Substitutions in a nanobody designed against an Enterococcus EIIB protein

The target is the PTS transporter subunit EIIB from Enterococcus: MDYAKLASDIILAVGKDNLIAAAHCATRLRLVLKDNTKVNQKALDENPNVKGTFKIDGQYQVIIGAGDVNFVYDELIKKLAFQSFQQTT

The starting nanobody, numbered sequentially along its chain, is: QVQLQESGGGLVQAGGSLRLSCKASGITYSDSDRTWYRQAPGKERELVALIWEAGGTVTVDSVKGRFTISRDNVQNTVYLEMNNLKPEDTAVYYCNALDYIRERSYWGQGTQVTVSS

All structures and outcomes here come from computed predictions rather than measurements.

Following Y100G, how does the nanobody compare with the starting design? It is predicted to bind better. Y100, in CDR3, rests against target R30, while glycine makes no steady contact, and the binder's D33 gains a hydrogen bond to target Q87. The tyrosine contact appears dispensable, though the reason for the gain is unclear. This mutant becomes the template, the best design so far and the base for further substitutions.

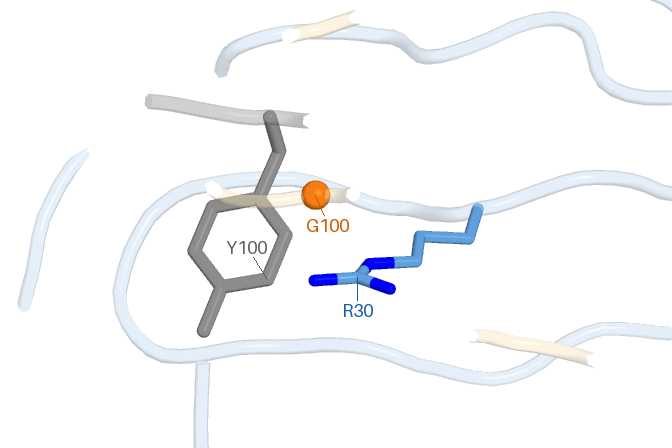
Y100G beside target R30, with the old side chain in gray, the new one in orange and target residues in blue. Each close-up shows one of several predicted models, with close polar atoms joined by dashes; the description keeps to bonds found in a majority of the models.

What does E103M/S105N do to affinity? It sharply reduces the predicted affinity, and the mutant has no reliable docking position. In the template's CDR3, E103 forms a salt bridge with target R28 and lies against target F54, while S105 touches target I56 and hydrogen-bonds to target D57. Methionine gives up the charge and asparagine adds bulk, but this pair cannot tell us which matters.

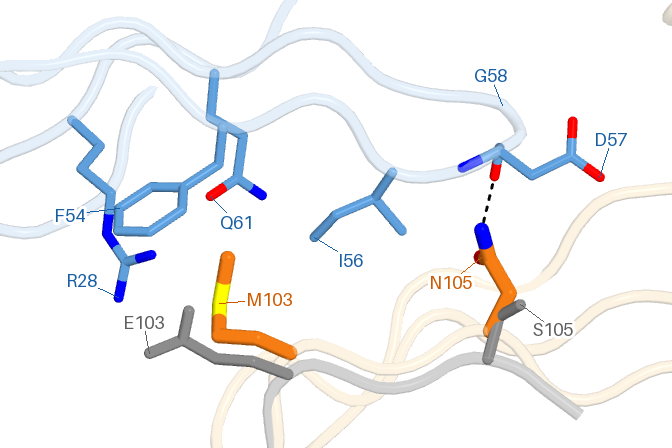
E103M/S105N with target R28, F54, I56, D57, G58 and Q61.

Is binding diminished by S105N alone? Yes, predicted binding falls steeply, again without a dependable model of the complex. This substitution is enough to account for the previous loss. Asparagine can also form hydrogen bonds, so the likely problem is fit: serine's short hydroxyl side chain suits the space beside target I56 and D57, and a longer amide may not.

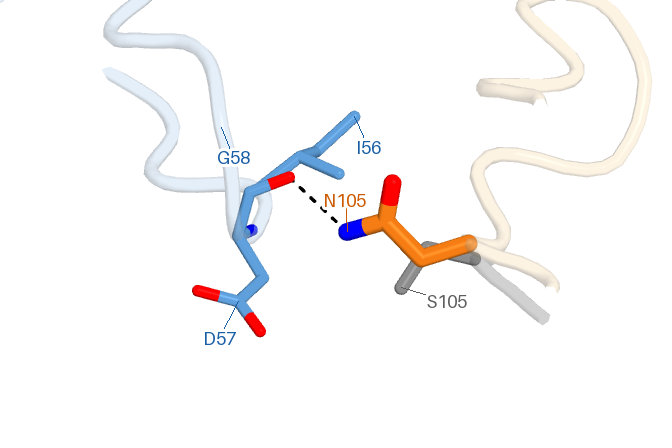
S105N with target I56, D57 and G58.

How does S32Y/S105N compare with the template? It is predicted to bind far worse and cannot be placed on the target with confidence. The binder's S32, in CDR1, has no steady contact to lose, and a tyrosine there does not make up for replacing S105.

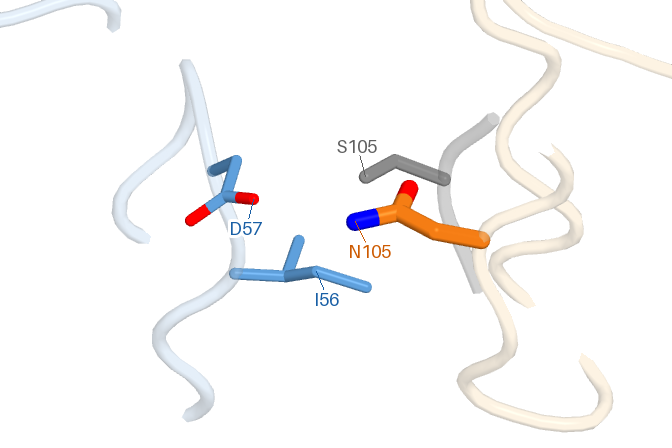
The S105N site of this mutant, with target I56 and D57.

What happens to affinity with D33T/E53N? The prediction stays about the same, so the template is kept. In CDR1, threonine loses D33's salt bridge with target R30 but retains hydrogen bonds to target Q59 and Q87. In CDR2, N53 keeps most of E53's contacts with the target's tail, Q87 to T89. The binder's Y37 also gains a hydrogen bond to the backbone of target G58, and its L50 settles against target V32. These additions may offset the lost charge pair.

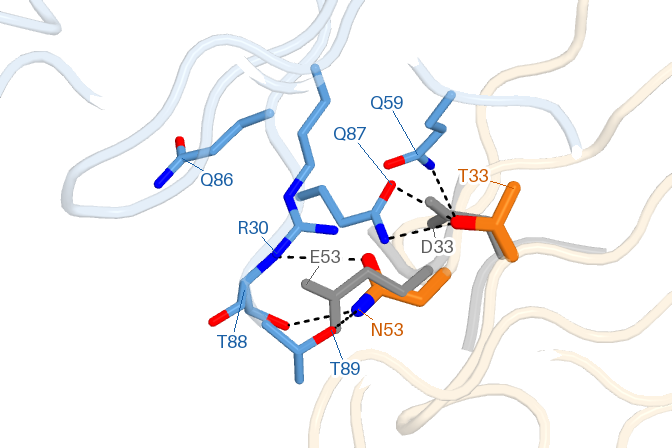
D33T/E53N with target R30, Q59 and Q86 to T89.

Does L50I/E53D/L98T weaken binding? Yes, the predicted loss is large, and no convincing complex emerges. In the template, CDR2's L50 only grazes target V32 and Q59, E53 hydrogen-bonds to target T88 and T89, and CDR3's L98 sits against target I56 and Q59. Threonine offers that last patch less hydrophobic surface, a plausible cost, but the three substitutions cannot be separated here.

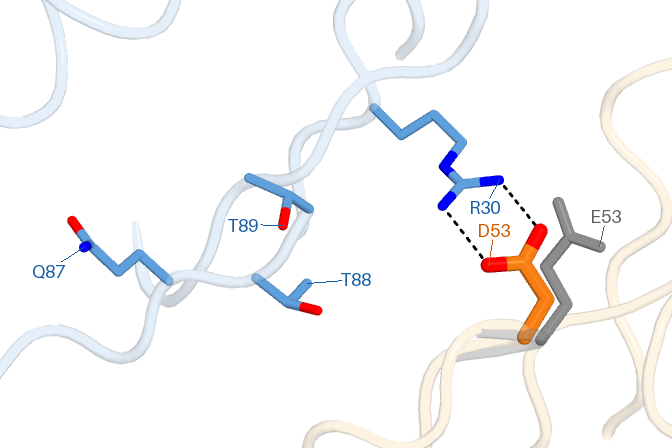
The E53D site with target R30, Q87, T88 and T89.

Following D33H/A54M, how does the binder fare against the template? It is predicted to bind worse, and it shifts on the target. Histidine loses D33's salt bridge and hydrogen bonds, merely brushing target R30, V32, G58 and Q59. In CDR2, M54 loses alanine's faint contact with target Q86 and Q87. The binder's W52 gains contact with target A21, but both it and E53 lose contact with target Q87. The earlier threonine kept the hydrogen bonds at position 33, so their loss may matter more than the charge, although M54 could also contribute.

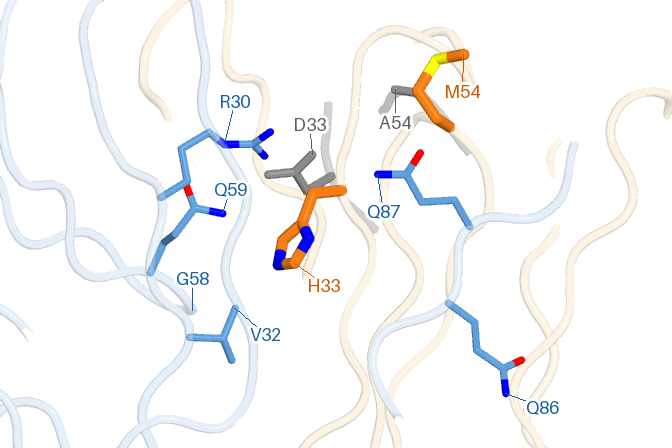
D33H/A54M with target R30, V32, G58, Q59, Q86 and Q87.

What does G56P/I101R/E103M do to affinity? It raises the predicted affinity. In CDR2, proline lies against target Q83 and F85, where glycine only skimmed F85. In CDR3, R101 reaches target T89, whereas isoleucine had no steady partner. M103 trades the salt bridge for a flexible nonpolar side chain spread across target R28, F54 and I56, which plausibly suits that partly hydrophobic surface. The binder's A54 also meets target F85, and its E53 backbone hydrogen-bonds to target Q87. The credit belongs to the group, and all three substitutions enter the template.

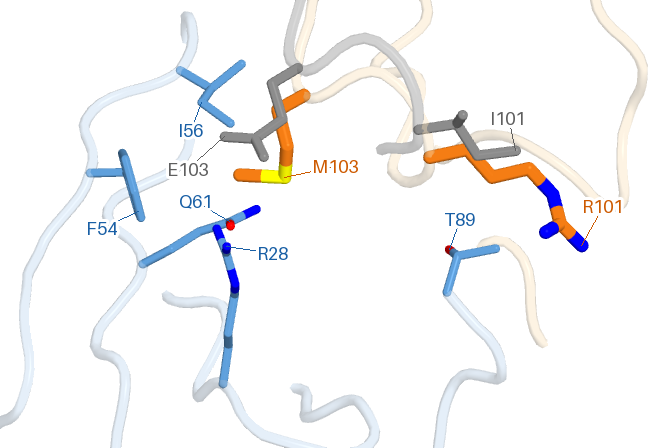
E103M and I101R with target R28, F54, I56, Q61 and T89.

Is binding diminished in the S30A/P56L/R101G mutant? Yes, the computed binding is far weaker. Leucine loses proline's contacts with target Q83 and F85 and only glances off target Q87. G101 gives up target T89, and A30, in CDR1, loses serine's light touch on the tail. The binder's W52 also loses target A21 and F85. A new backbone hydrogen bond from binder G100 to target R28 evidently does not compensate.

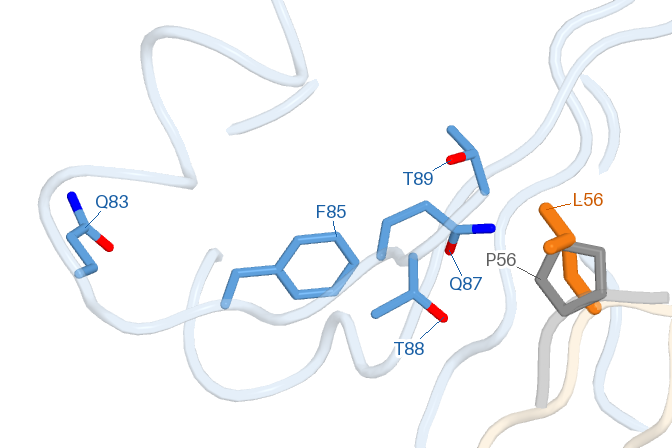
The P56L site with target Q83, F85, Q87, T88 and T89.

How does P56A alone compare with the template? It is predicted to bind worse. Alanine makes no steady contact in place of proline's with target Q83 and F85. The contact between binder A54 and target F85 goes too, as does the backbone hydrogen bond from binder E53 to target Q87. This isolates a contribution from proline, whose ring probably both fits against the phenylalanine and holds CDR2 in a useful shape.

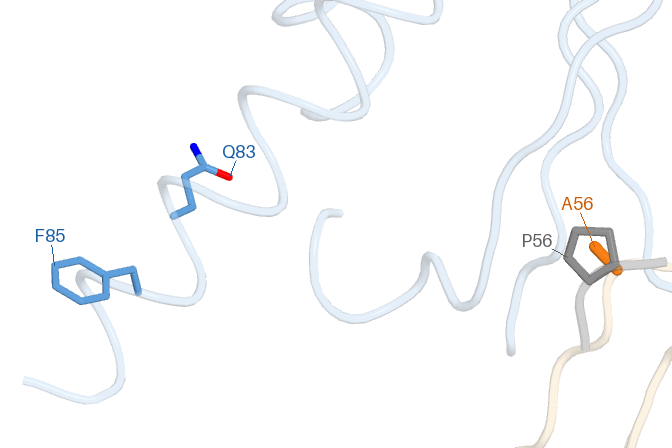
P56A with target Q83 and F85.

What effect does N96L/G100W have on affinity? The predicted affinity rises. Both sites are in CDR3, and both touch the target only lightly: L96 near target D57 and G58, and W100 near target R30 and Q61. Elsewhere, framework L47 comes to rest on target I20, framework E44 approaches the like-charged target D35, and several contacts with target Q87 disappear. The binder may be settling differently, but the contacts do not clearly explain the gain or assign it to either substitution. With tryptophan accepted, the earlier benefit of glycine is unlikely to reflect a simple need for a small residue. Both substitutions join the template.

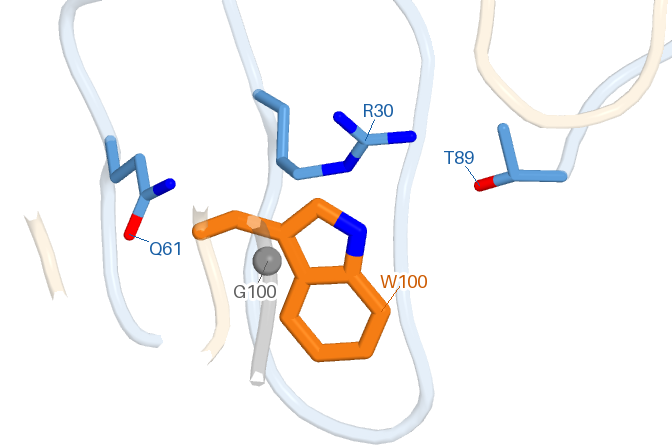
The G100W site with target R30, Q61 and T89.

Does S32Y on its own diminish binding? No, predicted binding is about the same, and the template stays. Neither serine nor tyrosine makes steady contact with the target from this CDR1 position, so the added ring seems to have nothing to act on.

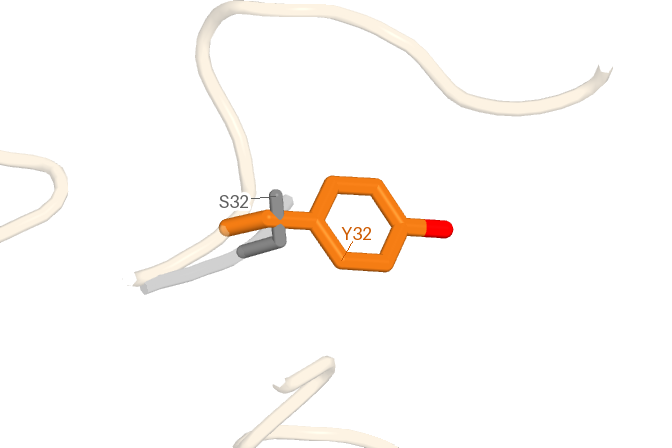
S32Y, with no target residue close enough to be drawn.

Following D99S, how does the binder compare with the template? It is expected to bind worse. Neither residue at this CDR3 position contacts the target steadily, and the only contact change is closer packing of binder L96 against target D57. The contacts do not explain the loss. Aspartate might support the loop's shape, but that is conjecture.

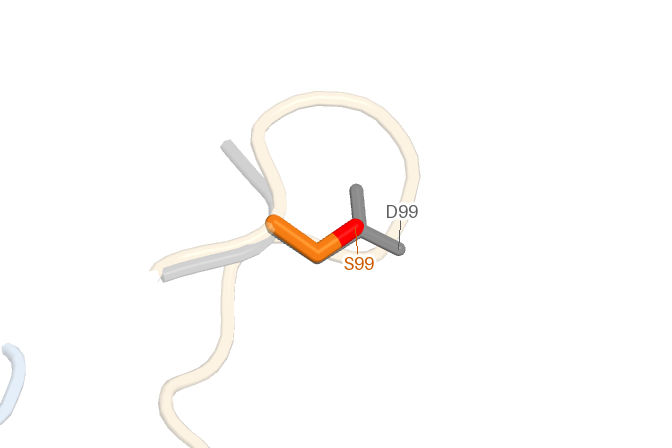
D99S, with no target residue near enough to be shown.

What does L50R/V58I/L98F do to affinity? It greatly lowers the predicted affinity and leaves the binder's placement uncertain. All three template residues meet hydrophobic side chains: L50 touches target V32, V58 in CDR2 touches target A21, and L98 touches target I56 as well as Q59. The mutant puts a charge at the first site and more bulk at the other two, and any of these could disturb the fit.

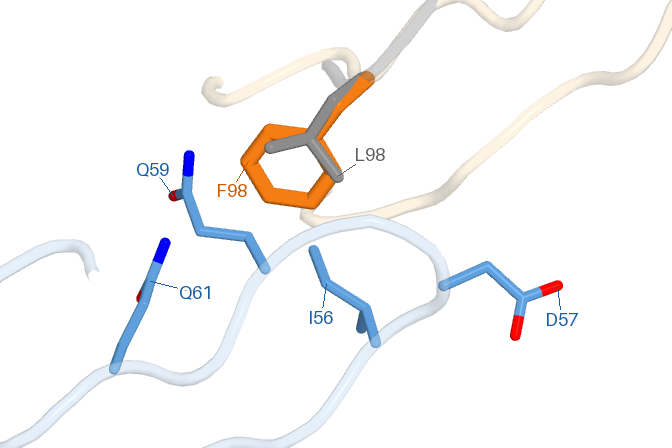
The L98F site, with the mutant overlaid on the template's pose, beside target I56, D57, Q59 and Q61.

Is binding reduced by A54D? No, it is predicted to be roughly unchanged, and the template is retained. In this template A54 has no steady contact, and aspartate just brushes target T89. The position seems peripheral enough to accept a charge without benefiting from it.

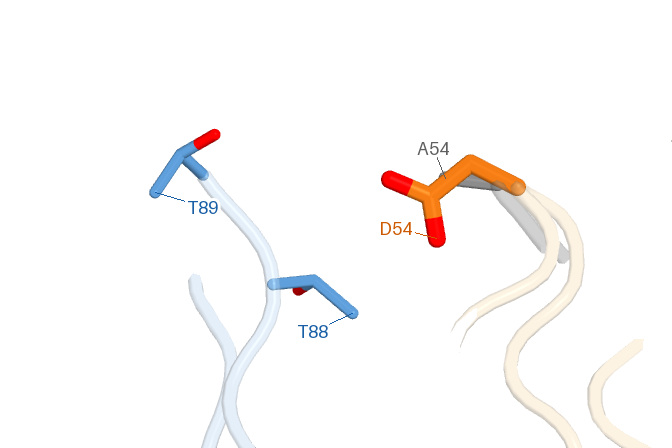
A54D with target T88 and T89.

How does P56G/V58L/M103E measure up to the template? It is predicted to bind far worse. G56 keeps only a faint contact with target F85, and L58 skims target I20 and A21 where valine sat firmly on A21. E103 restores the salt bridge to target R28 but loses methionine's packing against target F54, I56 and Q61. Framework L47 also leaves target I20. The restored charge pair apparently cannot replace so much packing, though each substitution's share is unknown.

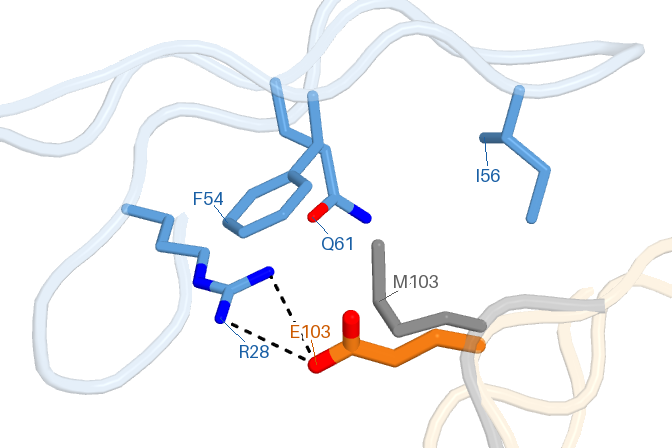
The M103E site with target R28, F54, I56 and Q61.

What does L98F alone do to affinity? It cuts the predicted affinity sharply. Phenylalanine still lies against target I56 and Q59, while binder W52 loses contact with target R30 and binder L96 moves closer to target D57. Those modest changes hardly explain so large a drop, but the broad, rigid ring may fit less well than leucine. This substitution could account for much of the loss in the earlier triple mutant that contains it.

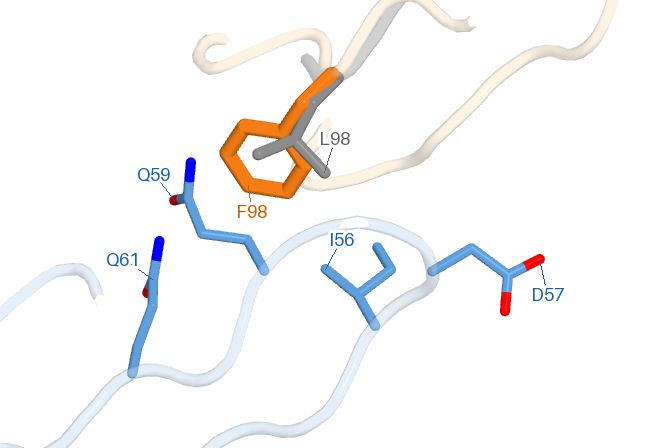
L98F with target I56, D57, Q59 and Q61.

Is binding diminished in the Y29V/E53D mutant? No, the prediction is comparable, and the template is unchanged. Position 29, in CDR1, makes no steady contact with either residue. D53 forms a salt bridge with target R30, whereas E53 has no steady partner in this template, yet the mutant gains nothing overall. One possible reason is that binder D33 already pairs with that arginine.

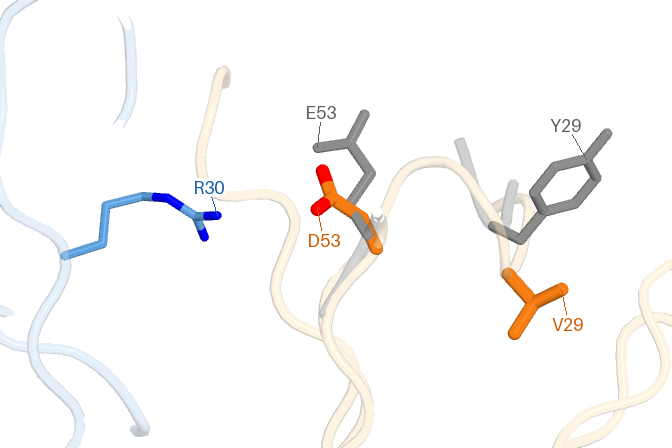
Y29V/E53D with target R30.

The best design overall carries G56P/N96L/Y100W/I101R/E103M relative to the start. It is predicted to bind far better than the starting nanobody, with a confidently modelled interface. Its sequence is: QVQLQESGGGLVQAGGSLRLSCKASGITYSDSDRTWYRQAPGKERELVALIWEAGPTVTVDSVKGRFTISRDNVQNTVYLEMNNLKPEDTAVYYCLALDWRRMRSYWGQGTQVTVSS

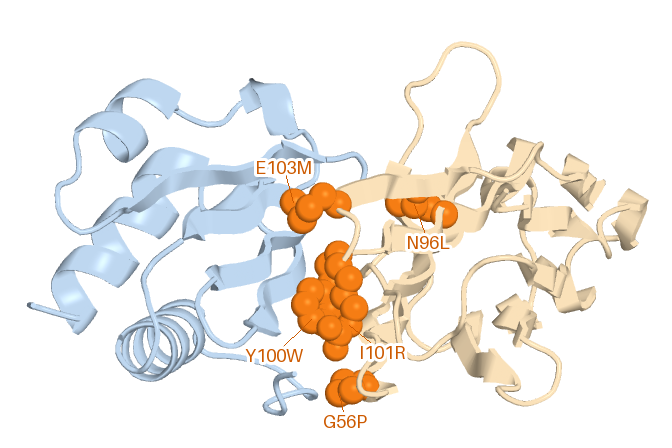
The final complex, with the target in pale blue, the binder in pale orange and side chains that differ from the start as orange spheres.

For this target, the predictions favor closely fitting nonpolar side chains across its strands. The binder's W52 covers target A21 to A23, R30 and V32, flanked by L47 on target I20, L50 on target V32 and V58 on target A21. Leucine suits binder position 98 against target I56 and Q59, and methionine at 103 covers target F54, I56 and Q61. Proline is favored at binder position 56, against target F85. Single substitutions support L98 and P56 directly, while the others rest on modelled contacts or grouped changes.

At the polar sites, the predictions favor a small serine at binder position 105, which joins framework W107 in hydrogen bonding to target D57. Binder position 33 appears to need a short side chain that can hydrogen-bond to target Q59, with aspartate also pairing with target R30. D99 is worth keeping despite its lack of direct contact, while binder positions 29, 32, 53 and 54 each accept at least one alternative. The predictions argue against enlarging S105 to asparagine or L98 to phenylalanine, against replacing P56, and against giving up nonpolar packing for a salt bridge.